Scientist: The target is the organic hydroperoxide resistance protein OhrB: MTEKLLFTGKTHNTGGRNGGTKSSDGMLELKLAQPHPAAENLFGAAWSACYIGAIEVAAAQRKIKLPAGLAVDTEIDLNVNDGSYFLRARLNVSLPELDRDVAHELIHAAHAICPYSKATHGNIDVETNLV

The starting antibody Fv, with VH and VL each numbered sequentially, is: VH: QVQLVQSGAEVKKPGSSVKVSCKASGGTFSVHIISWVRQAPGQGLEYLGEVLASFNILNYNKKFKGRVTITADKSTSTAYMELSSLRSEDTAVYYCARDDNLFSDDYESFAYWGQGTMVTVSS VL: DVVMTQSPLSLPVTLGQPASISCRSSQSLVNQNGNNRLNWFQQRPGQSPRRLIYKASTRDSGVPDRFSGSGSGTDFTLKISRVEAEDVGVYYCMQDLKLQLTFGQGTKLEIK

Colleague: All structures and binding effects here are computed rather than measured.

Scientist: What does VH E50Y do in the first round?

Colleague: It is predicted to diminish binding greatly. VH Glu50, in CDR-H2, forms a salt bridge with target Arg100 and a hydrogen bond to target His104. The variant has no reliable pose, plausibly because tyrosine removes the charge and adds bulk. The starting design remains the parent.

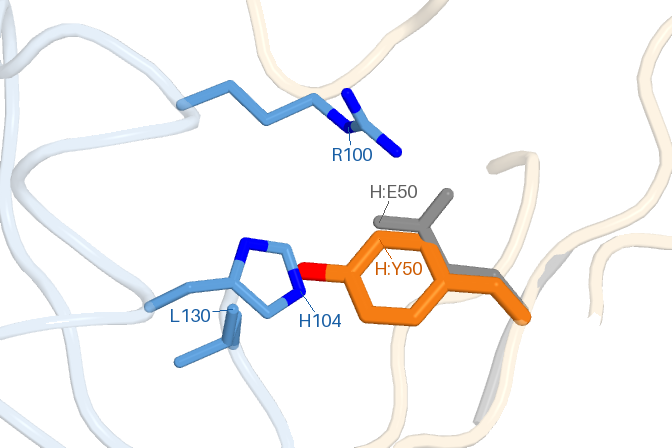
VH E50Y is overlaid on the parent's pose near target Arg100, His104 and Leu130, with the old side chain gray, the new one orange and target residues blue. Each close-up shows one of several predicted models, with close polar atoms joined by dashes; the text counts only contacts that most of the models share.

Scientist: What about VL N33K, in CDR-L1?

Colleague: That is superior by the score and becomes the parent. VL Asn33 has no consistent target contact, whereas lysine grazes target Asp101 and Glu105, so its positive charge probably suits this acidic stretch of helix. VL Gln32 also gains contacts with target Asp99, although VH Asp105 now sits near the similarly charged target Glu105.

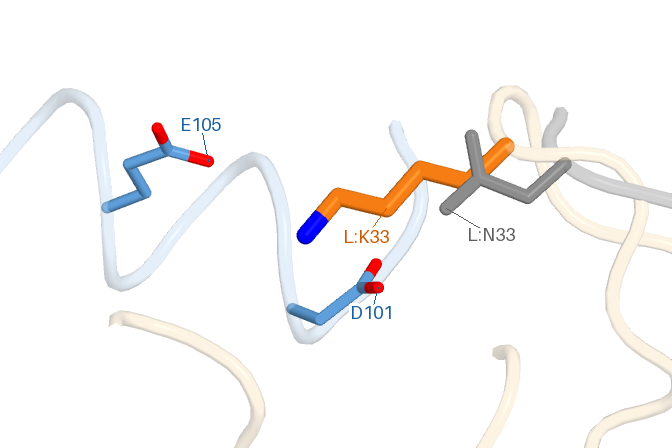
VL N33K is shown with target Asp101 and Glu105.

Scientist: How does VH L58S/VL L99V fare?

Colleague: It is predicted to bind far more weakly. VH Leu58 rests against target Glu127 and pairs its backbone with target Thr128 and Leu130, while VL Leu99 contacts target Arg100 and Leu130. The variant cannot be placed confidently. Both smaller side chains may lose packing, but their effects cannot be separated.

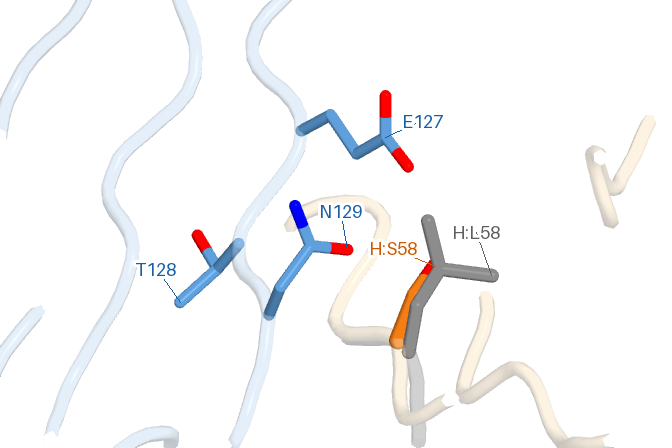
VH L58S is shown with target Glu127, Thr128 and Asn129.

Scientist: And VH I57L?

Colleague: It is far inferior by the score. VH Ile57 nestles against target Ile107 and His108 on a helix and Leu130 on a strand. Leucine is just as large and similarly hydrophobic, yet gives no dependable pose, suggesting that shape matters here.

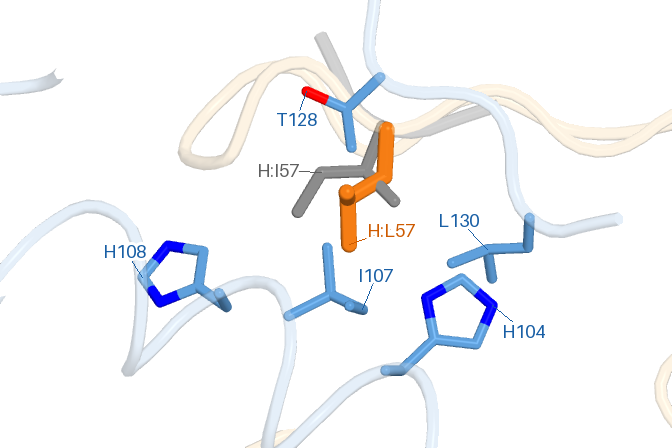
VH I57L is overlaid on the parent's pose near target Ile107, His108 and Leu130.

Scientist: What does VH I57M do at the same position?

Colleague: Methionine is also predicted to diminish binding sharply, leaving the pose uncertain. Its flexible, unbranched chain presumably cannot reproduce the fit of isoleucine between helix and strand.

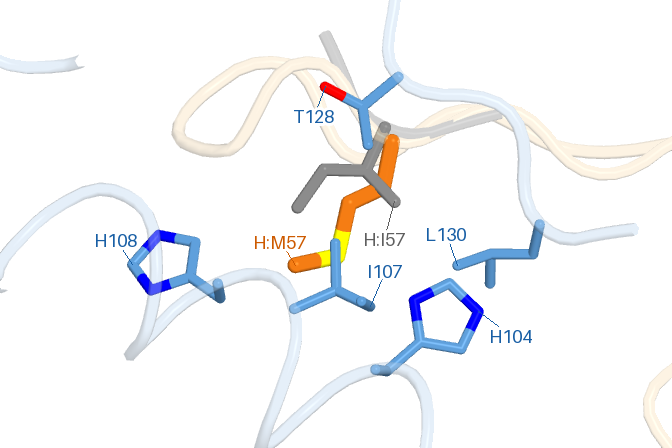
VH I57M is superimposed on the parent's pose beside target Ile107, His108 and Leu130.

Scientist: What happens with VH E50Q/F55L?

Colleague: The pair is predicted to bind much more weakly, and no reliable pose emerges. Glutamine lacks the charge for the salt bridge to target Arg100, and leucine lacks the ring that VH Phe55 sets against target His108, His111 and His121. Either loss, or both, could be responsible.

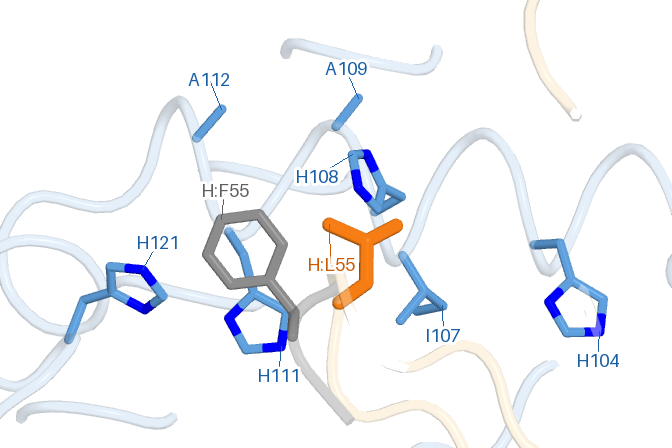
VH F55L is overlaid on the parent's pose among target His108, His111 and His121.

Scientist: How about VH N56Y?

Colleague: By the score, it is far inferior. VH Asn56 hydrogen-bonds to the backbone of target Val126. Tyrosine trades that bond for packing against target Val126 and Glu127, while keeping the backbone pairing with target Thr128. VH Asn59 also loses contact with target Leu130. The added packing apparently cannot replace a well-placed polar bond.

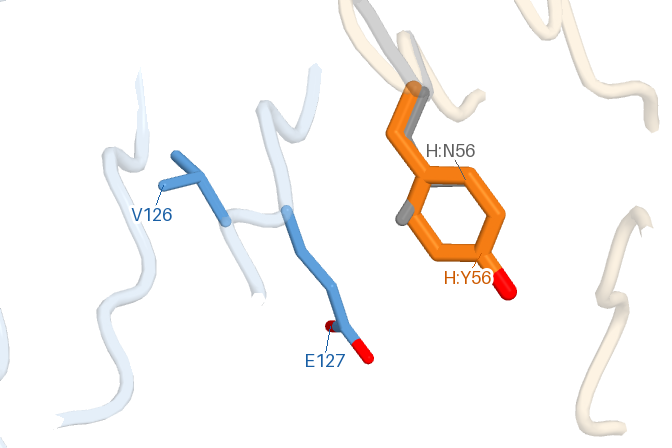
VH N56Y is shown with target Val126 and Glu127.

Scientist: What comes of VL Q32S?

Colleague: Predicted binding is about unchanged, so the parent keeps glutamine. Serine preserves the hydrogen bond from its backbone to target Asp99 but loses the packing there, which suggests that this packing contributes little.

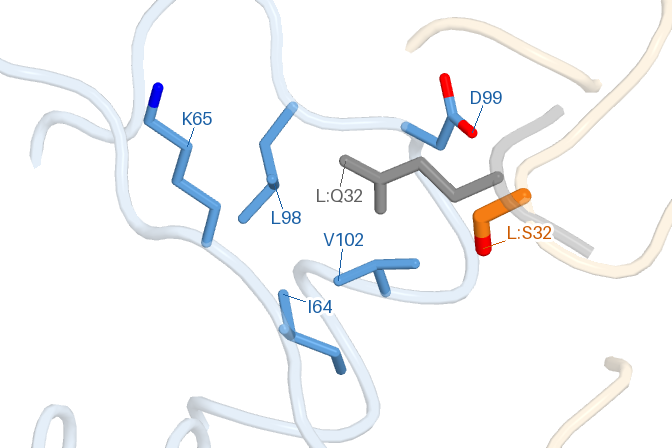
VL Q32S is shown near target Ile64, Lys65 and Asp99.

Scientist: And the round with VH F55W?

Colleague: This mutation is predicted to boost binding and joins VL N33K in the parent. Tryptophan retains the contacts with target His108, His111 and His121 and extends to Ser117 and Lys118, so the larger ring probably covers this patch more fully. Elsewhere, VH Phe103 meets target His108 and VL Asn31 meets target Asp99. VH Asp105 no longer lies close to target Glu105, though VH Tyr107 loses contact with target His104.

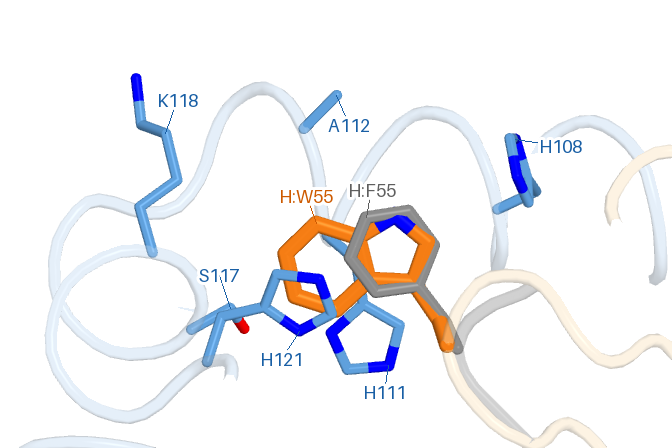
VH F55W is shown with target His108, His111, Ser117, Lys118 and His121.

Scientist: Where does VH I57T/VL L101Y rank?

Colleague: It is far inferior by the score, with no trustworthy pose. Threonine branches like isoleucine but is smaller and polar, a likely mismatch for target Ile107 and Leu130. Tyrosine may crowd target Arg100, which VL Leu101 touches in the parent. Neither mutation can be blamed alone.

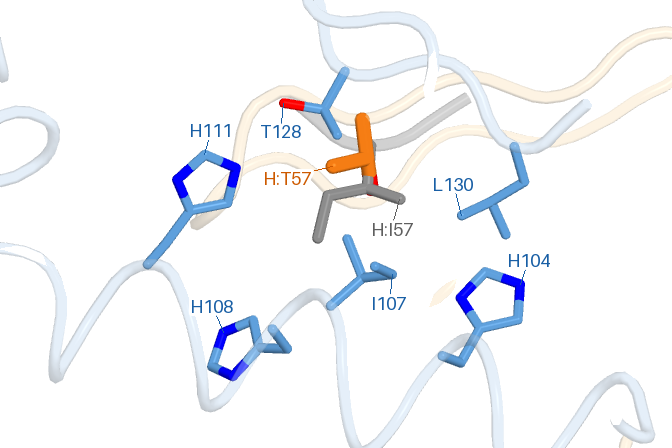
VH I57T is overlaid on the parent's pose near target Ile107, His108 and Leu130.

Scientist: What about VH E108G/VL L97H?

Colleague: This variant is predicted to bind more tightly, and both mutations carry forward. Their own contacts do not explain it. Neither residue at VH position 108 steadily touches the target, and VL His97, like leucine, lies against target Asp99 and pairs its backbone with target Arg100.

Elsewhere, VH Asp99 gains a salt bridge to target Arg100 as VH Ser109 loses its hydrogen bond there. VH Leu102 meets target Glu105, and VL Gln32 bonds to the backbone of target Lys65. The loops may settle differently, but neither mutation can take sole credit.

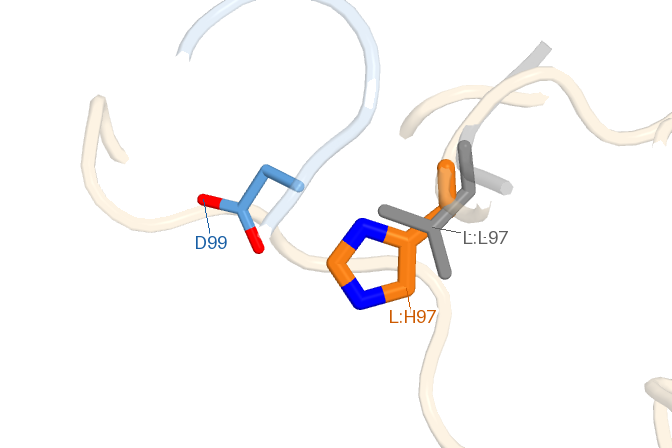
VL L97H is shown with target Asp99.

Scientist: How does VH N59V compare?

Colleague: It is roughly level by the score, and the parent stays. VH Asn59 only brushes target Leu130. Valine makes fuller contact, apparently with little net benefit.

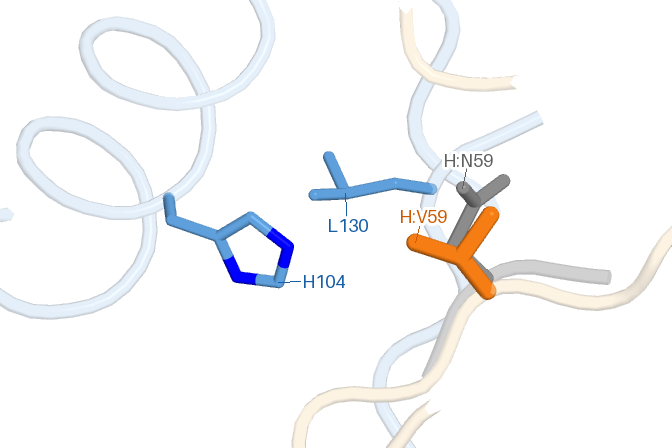
VH N59V is shown with target His104 and Leu130.

Scientist: And VH L58Q?

Colleague: Glutamine is predicted to diminish binding. The backbone bonds to target Thr128 and Leu130 survive, but the packing against target Glu127 disappears. Leucine's nonpolar side chain therefore seems to matter, and a new contact between VL Gln32 and target Ile64 does not compensate.

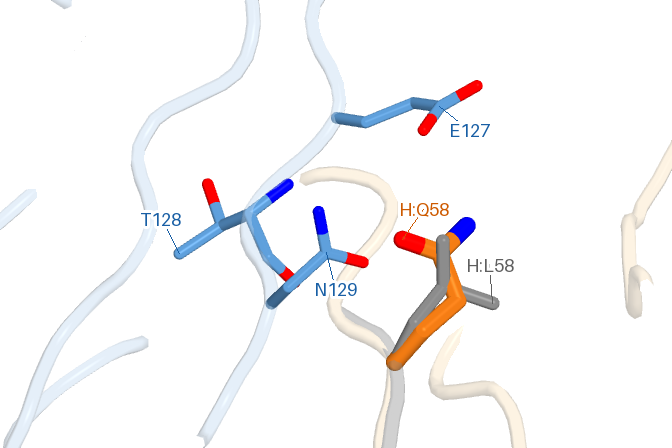
VH L58Q is shown with target Glu127, Thr128 and Asn129.

Scientist: What does VH L102Y do in CDR-H3?

Colleague: It is predicted to bind more weakly, so leucine stays. Tyrosine keeps leucine's contacts with target His104 and Glu105, reaches target Asp101, and hydrogen-bonds to the backbone of both acidic residues. VH Asn59 also gains packing with target Leu130, and VH Ser109 bonds to target Arg100 again. VH Tyr107 loses its contact with target Asp101, perhaps through competition, but the contacts do not clearly explain the decline.

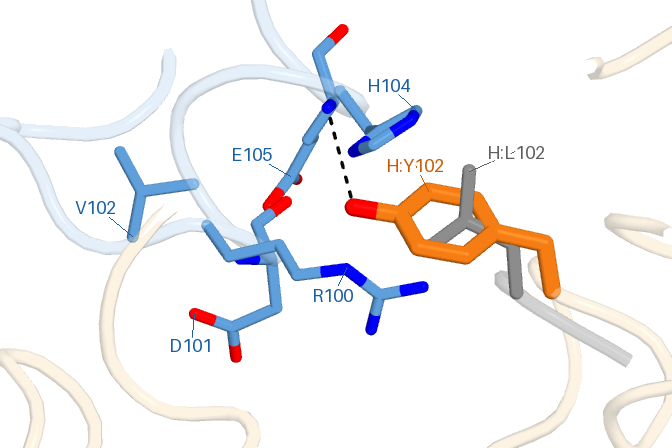
VH L102Y is shown with target Asp101, His104 and Glu105.

Scientist: Which design ranks highest overall?

Colleague: The one carrying VH F55W/E108G and VL N33K/L97H, which is far superior to the start by the score and has a confidently modelled interface: VH: QVQLVQSGAEVKKPGSSVKVSCKASGGTFSVHIISWVRQAPGQGLEYLGEVLASWNILNYNKKFKGRVTITADKSTSTAYMELSSLRSEDTAVYYCARDDNLFSDDYGSFAYWGQGTMVTVSS VL: DVVMTQSPLSLPVTLGQPASISCRSSQSLVNQKGNNRLNWFQQRPGQSPRRLIYKASTRDSGVPDRFSGSGSGTDFTLKISRVEAEDVGVYYCMQDHKLQLTFGQGTKLEIK

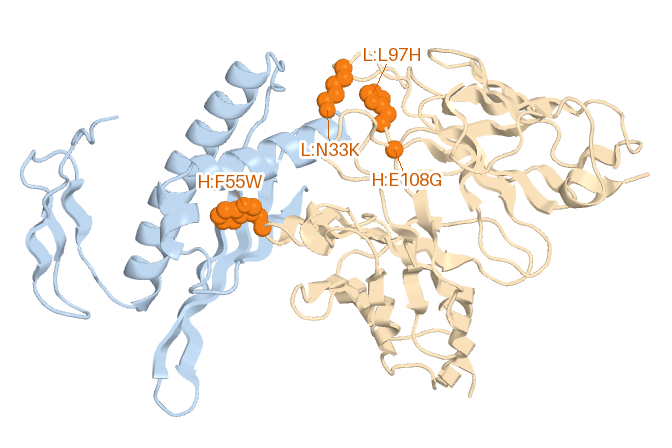
The whole final complex is shown with the target pale blue, the binder pale orange and side chains that differ from the start as orange spheres.

Scientist: So what does this target want from a binder?

Colleague: The predictions favor a CDR-H2 that pairs with the target strand from Val126 to Leu130 while gripping the neighboring helix. That means a hydrogen-bonding amide at VH Asn56, the particular hydrophobic shape of VH Ile57, nonpolar packing from VH Leu58, and a broad aromatic ring at VH Trp55 against the target histidines.

They also favor complementary charges. In the final model, VH Glu50 and Asp99 form salt bridges with target Arg100, which VL Leu99 and Leu101 flank, and VL Lys33 pairs with target Glu105.

VL position 32 and VH position 59 appear more tolerant. The predictions argue against replacing VH Glu50, reshaping VH Ile57, making VH position 58 polar, or placing tyrosine at VH position 56 or 102, even where it offers new contacts.